Student: The target is a bacterial response regulatory domain-containing protein: MRLLLIEDNARLGSLVRDGLIPQGFAVDWVETVEDAELAMKVATYDLLLVDLGLPDGDGLDIVRRSRRDKNATPILVLTARGGLDDRVTGLDAGADDYLVKPFQIPELAARCRALLRRPGASLGTQLAAGKGRAAERNRKVS

The starting nanobody, numbered sequentially along its chain, is: QVQLQESGGGLVQAGGSLRLSCAASGSVASFISAGWYRQAPGKQREFVAISLKPGTDYAGSVKGRFTISRDNAKNTVYLQMNSLEPEDTAVYYCNVFYRGQYYWGQGTQVTVSA

Predicted complex (target, then binder):
Amino acid sequence: MRLLLIEDNARLGSLVRDGLIPQGFAVDWVETVEDAELAMKVATYDLLLVDLGLPDGDGLDIVRRSRRDKNATPILVLTARGGLDDRVTGLDAGADDYLVKPFQIPELAARCRALLRRPGASLGTQLAAGKGRAAERNRKVS
Amino acid sequence: QVQLQESGGGLVQAGGSLRLSCAASGSVASFISAGWYRQAPGKQREFVAISLKPGTDYAGSVKGRFTISRDNAKNTVYLQMNSLEPEDTAVYYCNVFYRGQYYWGQGTQVTVSA
């Protein structure tokens, strides 16, 4: 599973990337809105991690543009506040989850895995490769 | 505004089971996310389980023992806890993300005796 991390804070960005790689994710990390848009044009991502605290642009505009372009890629928004600043715009922007800083890497990873369990798209296309996926989901539920 | 009420906590012996419920008040039709967290005495609150639209996942320490589920018709989130251990002793909180905001319950005590 390939993630795009959009985070301008070098310490947090490296912490998230380095924490998610052992969890089985491939993580590309960009620090600006411009580079995020370039990355999304040249690569296909399974999930976007979008920090709203970007100094050069509004992270919610990445979310809105992705949805306007009919990109169904799951989006997890990282925010510094418990949704207060984003309560109206987050409702309209189309993100699939919101996670308030500070957070622990195990929680972030669990939310990423939960978002990637899209039943129709992911499960159907991975039936041949998914021996452990179906069993893991069943063991996790049971 | 959403109000959350946890129930189902209590005292149980190690190896036992409990089912926690988190009922939402009002006319909430669905949540973007619903989750369970816990806080043991002298420790920071920690993540337990998350339910999102596509699926669920768990903290490693409870994987295989705990199951989160939803009943959207009843606006209720469940945590089935099996094979309980003394280390699971904590106050358990549910939360939901609805209409741009997080809402938290007041917590329910779970105590697992050796």
């Amino acid at each position: 599973m390939r993630l795009l991390l959009i985070e301008d804070n070098a310490r947090l960005g490296s912490l998230v990337r380095d924490g998610l790689i052992p969890q089985g994710f491939a993580v590309d990390w960009v620090e600006t809105v411009e580079d995020a848009e370039l990355a999304m044009k040249v690569a296909t991502y399974d999930l976007l991690l979008v920090d709203l605290g970007l100094p050069d642009g509004d992270g919610l505009d990445i979310v809105r543009r992705s949805r306007r372009d009919k990109n169904a890629t799951p989006i997890l928004v990282l925010t510094a506040r418990g949704g207060l600043d984003d309560r109206v715009t987050g409702l309209d922007a189309g993100a699939d989850d919101y996670l308030v800083k500070p957070f622990q890497i195990p929680e972030l990873a669990a939310r990423c895995r939960a978002l990637l369990r899209r039943p129709g798209a992911s499960l159907g296309t991975q039936l041949a490769a998914g021996k452990g996926r179906a069993a893991e989901r069943n063991r996790k539920v049971s | 505004q959403v109000q959350l009420q946890e129930s189902g906590g209590g005292l149980v012996q190690a190896g036992g089971s409990l089912r926690l419920s988190c009922a939402a008040s009002g006319s909430v039709a669905s949540f973007i996310s619903a989750g369970w967290y816990r806080q043991a005495p002298g420790k920071q609150r920690e993540f337990v389980a998350i339910s999102l639209k596509p699926g669920t996942d768990y903290a490693g320490s409870v994987k295989g023992r705990f199951t989160i589920s939803r009943d959207n018709a009843k606006n209720t989130v469940y945590l089935q806890m099996n094979s309980l251990e003394p280390e699971d002793t904590a106050v358990y909180y549910c939360n939901v993300f609805y209409r741009g905001q997080y809402y938290w319950g007041q917590g329910t005590q779970v105590t697992v005796s050796a």

All structures and outcomes here are predictions, with no measurements behind them.

The binder's Y102 lies against target Y98 and V100 and hydrogen-bonds to the Y98 backbone. How would you categorise Y102H?

Tutor: Strongly affinity-reducing, by prediction. No reliable binding pose emerges. The smaller, more polar ring probably covers this hydrophobic patch poorly.

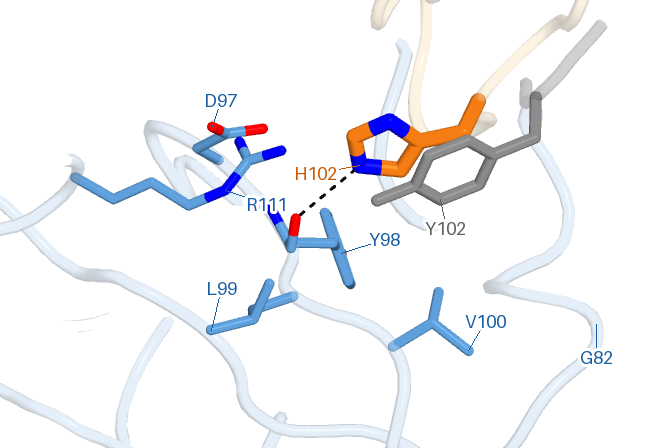
Y102H near target Y98 and V100, with the old side chain gray, the new one orange and target residues blue. In every panel, a dashed line is a polar contact in that particular model; the text counts only contacts that most of the models share.

Student: The binder's T56 backbone hydrogen-bonds to target R117, while its R99 has no lasting contact. Is T56S+R99L tighter or looser?

Tutor: Much looser in the model, with no dependable complex. Neither old side chain has a clear partner, so the contacts don't explain it.

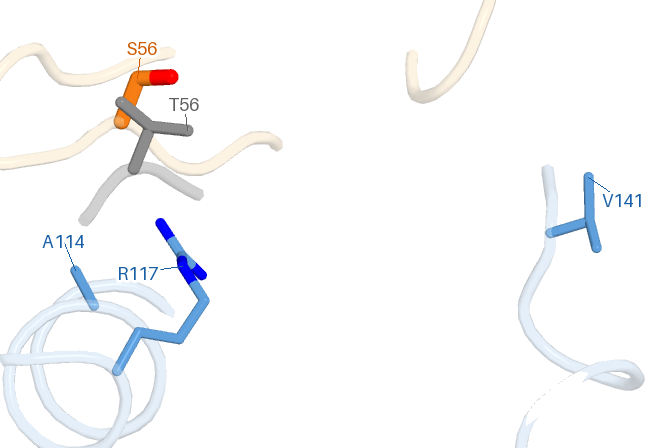
T56S near target A114 and R117.

Student: I32F+Y102G changes two residues that touch target Y98. Would it raise or lower binding?

Tutor: It is expected to lower it sharply, and no convincing pose remains. Losing the tyrosine ring could be responsible, but so could crowding at binder position 32.

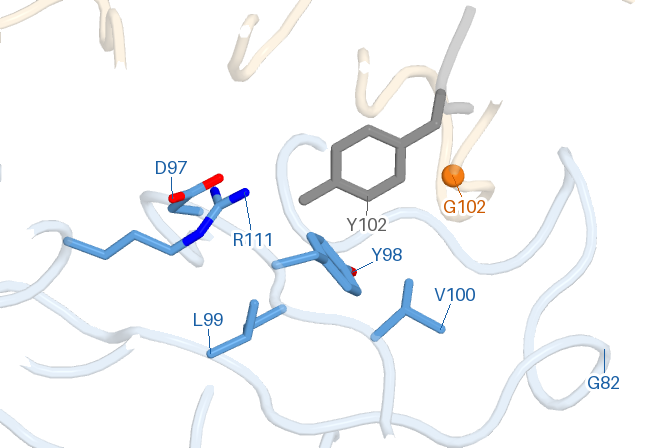
Y102G near target Y98, L99 and V100.

Student: Binder P54 touches target L115, and binder G100 has no regular partner. Is P54L+G100M harmful or helpful?

Tutor: Helpful, the prediction says, so it becomes the current lead. L54 meets target P74 and D96 as well as L115, while M100 reaches target L84 and Y98. Both plausibly bury more nonpolar surface, though their contributions can't be separated.

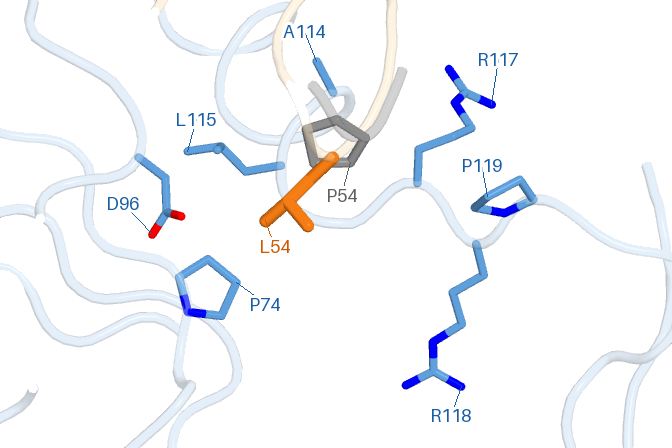
P54L near target P74, D96 and L115.

Student: In that lead, G55 forms a backbone-to-backbone hydrogen bond with target A114. Which category fits G55S?

Tutor: Predicted to be strongly affinity-reducing. Serine also bonds to the A114 backbone, but the binder shifts. Its R45 and I50 gain contacts with target Q104 and A110, while its L54 loses target P74 and L115. There may be little room for a side chain here.

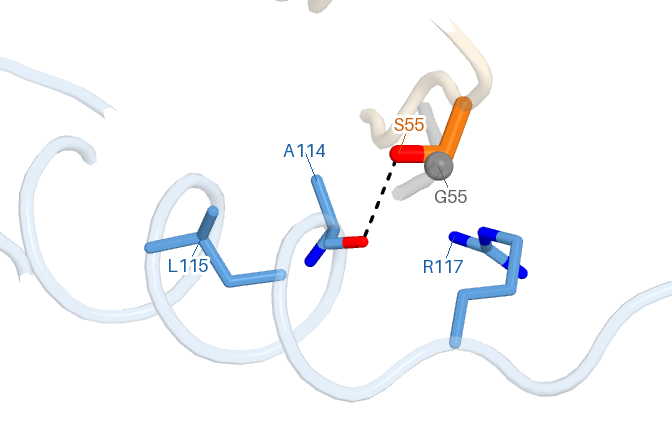
G55S near target A114, L115 and R117.

Student: I50V+G55K replaces that glycine and shortens binder I50, which rests against target R111. Tighter or looser?

Tutor: Far looser, as modelled, with no settled pose. Lysine may disrupt the close backbone approach, although the valine could also contribute.

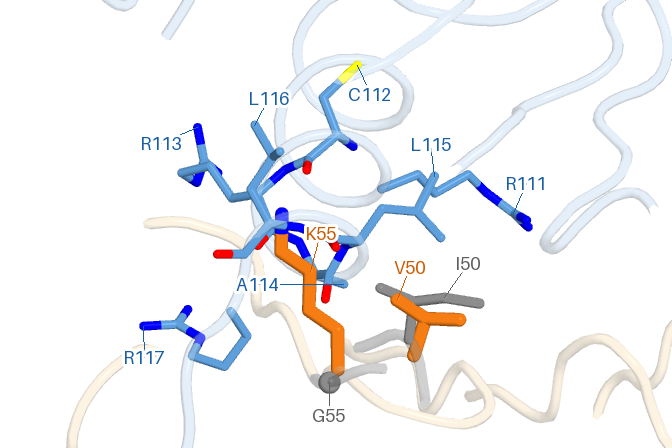
I50V+G55K overlaid on the lead's pose, near target R111 and A114.

Student: Binder L52 nestles against target D97, A114 and L115. Would L52V raise or lower binding?

Tutor: Lower it, according to the prediction. Valine keeps those neighbours, and binder S33 gains a hydrogen bond to target D97, but the shorter side chain probably fills the space less well.

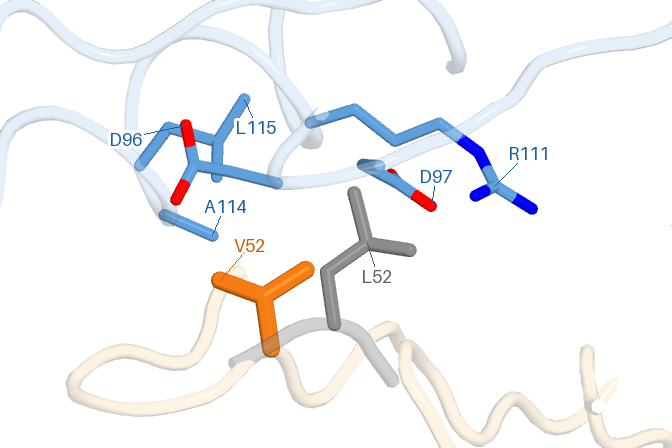
L52V near target D97, A114 and L115.

Student: Is L52P, at the same spot, harmful or helpful?

Tutor: Very harmful, by prediction. Proline keeps the same partners, binder S33 bonds to target D97 and R111, and binder F47 reaches target P106. However, binder L54 loses target P74 and L115, suggesting that proline reshapes the loop.

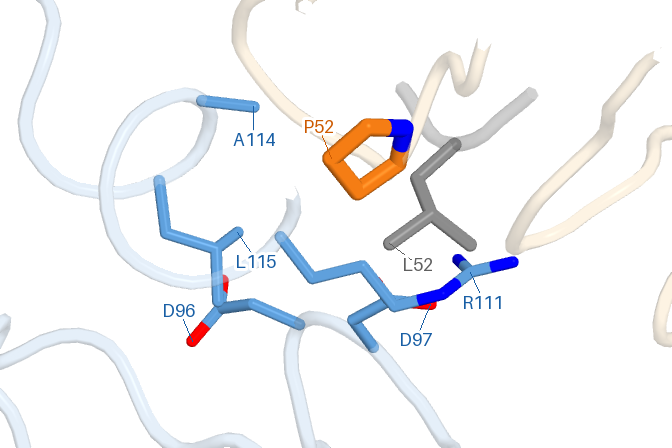
L52P near target D97, A114 and L115.

Student: Binder F97 contacts target L84 and Y98. How would you classify F97Y?

Tutor: Strongly affinity-reducing in the model. The pose moves, and the ring keeps Y98 but loses L84. The added hydroxyl may be hard to fit into this nonpolar contact.

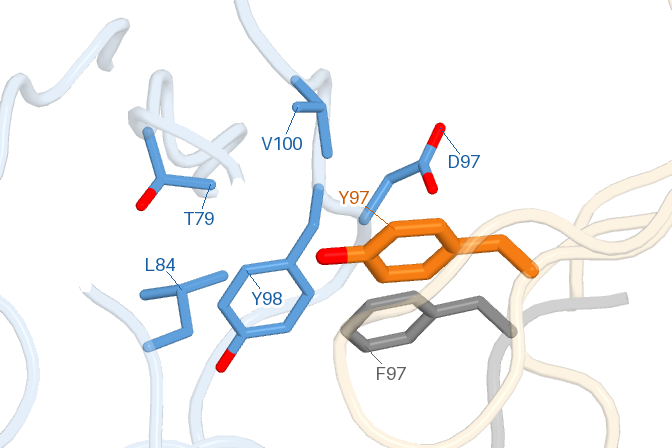
F97Y near target L84 and Y98.

Student: L52Y replaces the leucine beside target D97, A114 and L115. Tighter or looser?

Tutor: Predicted to be much looser, with no trustworthy pose. Tyrosine is probably too bulky for a space that suits leucine.

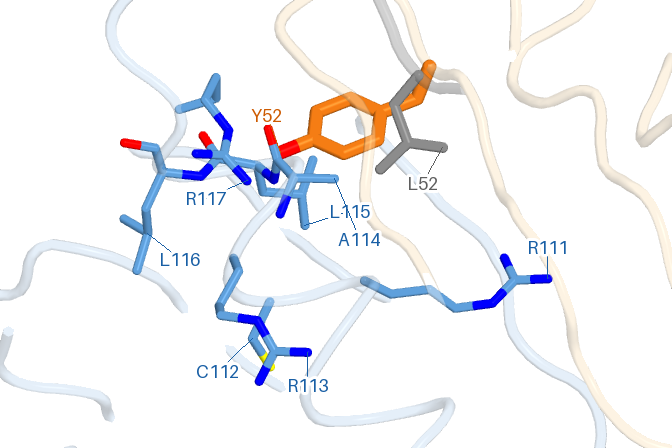
L52Y overlaid on the lead's pose, near target R111, A114 and L115.

Student: Binder Y58 only grazes target A110 and R113, while binder F97 lies against target L84 and Y98. Would Y58L+F97I raise or lower binding?

Tutor: The expectation is a steep drop, and no clear complex forms. Losing the ring at 97 may weaken packing, but the effect of Y58L isn't isolated.

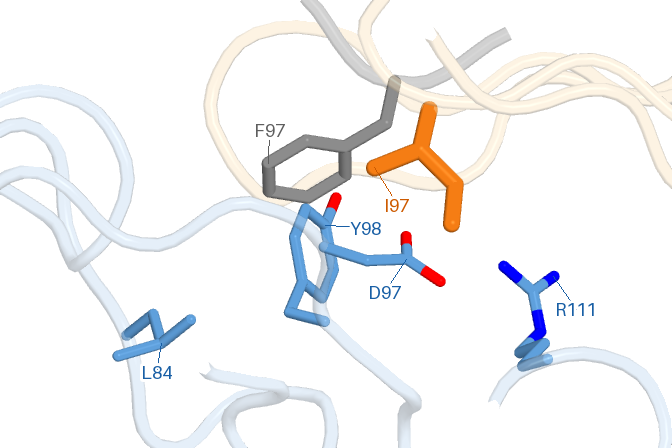
F97I near target L84 and Y98.

Student: The current lead's Y102 touches target V100 and bonds to the target Y98 backbone. Is Y102W harmful or helpful?

Tutor: Helpful, as computed, and it joins P54L+G100M in the current lead. The hydrogen bond goes, but tryptophan spreads across target T79, L84, Y98, L99 and V100. Broader aromatic packing seems to outweigh that bond, which also fits histidine's poor showing.

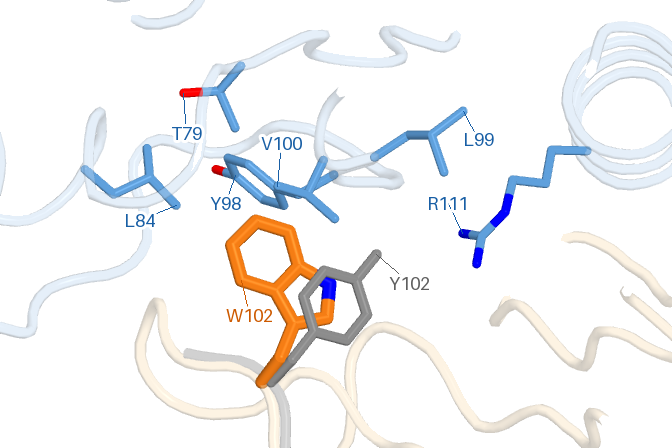
Y102W near target T79, L84, Y98, L99 and V100.

Student: In this lead, I50 still rests against target R111. Which category fits I50Y?

Tutor: Strongly affinity-reducing, by prediction. The binder finds no reliable placement, perhaps because the large ring crowds the target's helix.

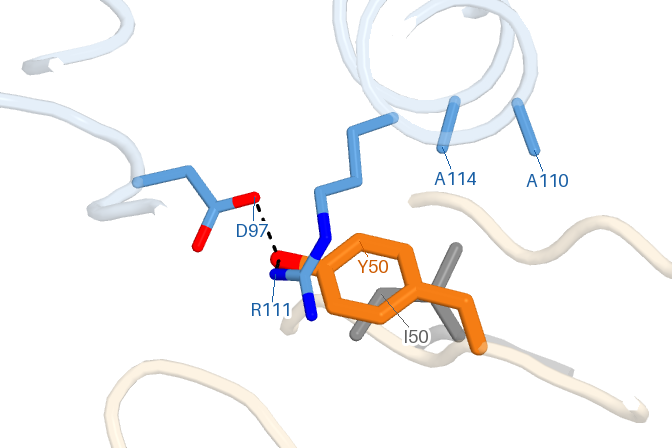
I50Y near target A110, R111 and A114.

Student: Binder T56 bonds to target R117 through its backbone. Is T56D tighter or looser?

Tutor: Neither; predicted affinity roughly matches the current lead, which keeps threonine. The bond persists, presumably because it doesn't involve the side chain, and aspartate adds no salt bridge.

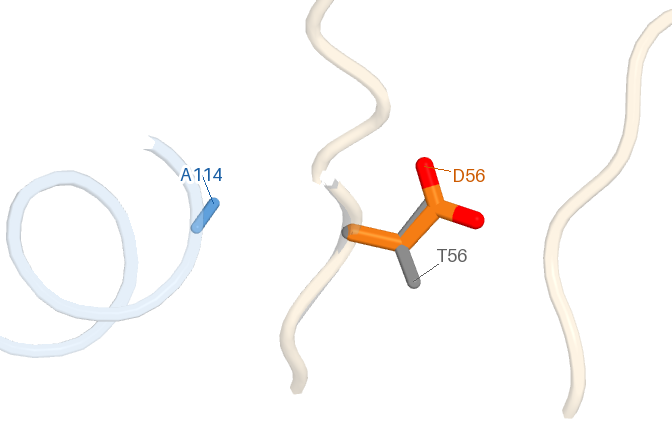
T56D near target A114.

Student: Binder I32 contacts target Y98, and binder S33 just brushes target D97 and R111. Would I32V+S33A raise or lower binding?

Tutor: Lower it greatly, the model suggests, leaving no credible pose. Reduced packing at 32, loss of the hydroxyl at 33, or both could be responsible.

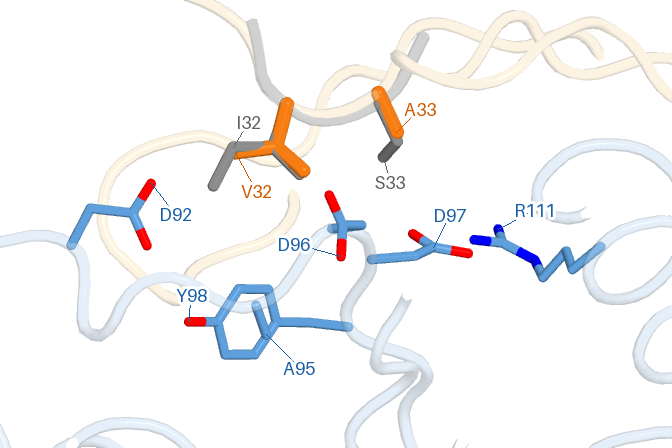
I32V+S33A overlaid on the lead's pose, near target D97, Y98 and R111.

Student: S33G changes that lightly touching serine alone. Harmful or helpful?

Tutor: Predicted to be very harmful, with no well-defined complex. Such faint contacts hardly explain it. Glycine may loosen the backbone, or the hydroxyl may suit its charged neighbours.

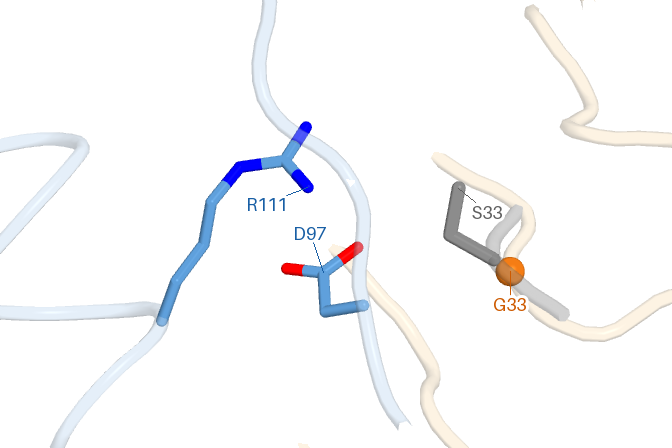
S33G overlaid on the lead's pose, near target D97 and R111.

Student: Binder I32 and F97 both touch target Y98, and F97 also meets target L84. How would you categorise I32L+F97N?

Tutor: Strongly affinity-reducing, as modelled. Leucine keeps Y98, but asparagine only skims it and loses L84, while binder W102 loses target T79. Replacing an aromatic ring with a small polar group is a likely cause, though I32L may share the blame.

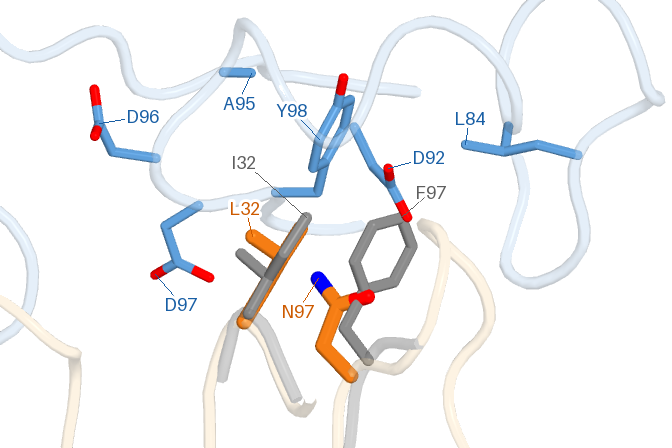
I32L+F97N near target L84 and Y98.

Student: Which design comes out best overall?

Tutor: P54L+G100M+Y102W, predicted to be far better than the start, with a confidently modelled interface: QVQLQESGGGLVQAGGSLRLSCAASGSVASFISAGWYRQAPGKQREFVAISLKLGTDYAGSVKGRFTISRDNAKNTVYLQMNSLEPEDTAVYYCNVFYRMQWYWGQGTQVTVSA

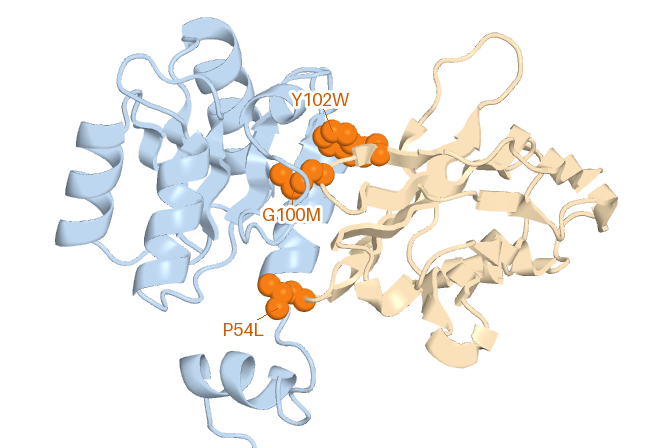
The whole final complex, with the target pale blue, the binder pale orange and the side chains of P54L+G100M+Y102W as orange spheres.

Student: What does this target want from a binder?

Tutor: The predictions favor hydrophobic coverage of two patches. Around target L84, Y98 and V100, they favor a broad aromatic at binder position 102 and phenylalanine at 97, supported by I32 and M100. Along the target helix bearing R111, A114 and L115, they favor medium aliphatic side chains at binder positions 50, 52 and 54, although L54 and M100 are only assessed as a pair.

Polar contacts complete the interface. Binder Y37 hydrogen-bonds to target E107 and R111, beside binder F47 on target E107 and A110, and binder D57 forms salt bridges with target R113 and R117; none of these is varied. The backbones of binder G55 and T56 bond to target A114 and R117.

In the binder, the predictions favor keeping G55 and S33, and avoiding bulky rings at 50 and 52, valine or proline at 52, polar groups at 97 and smaller residues at 102.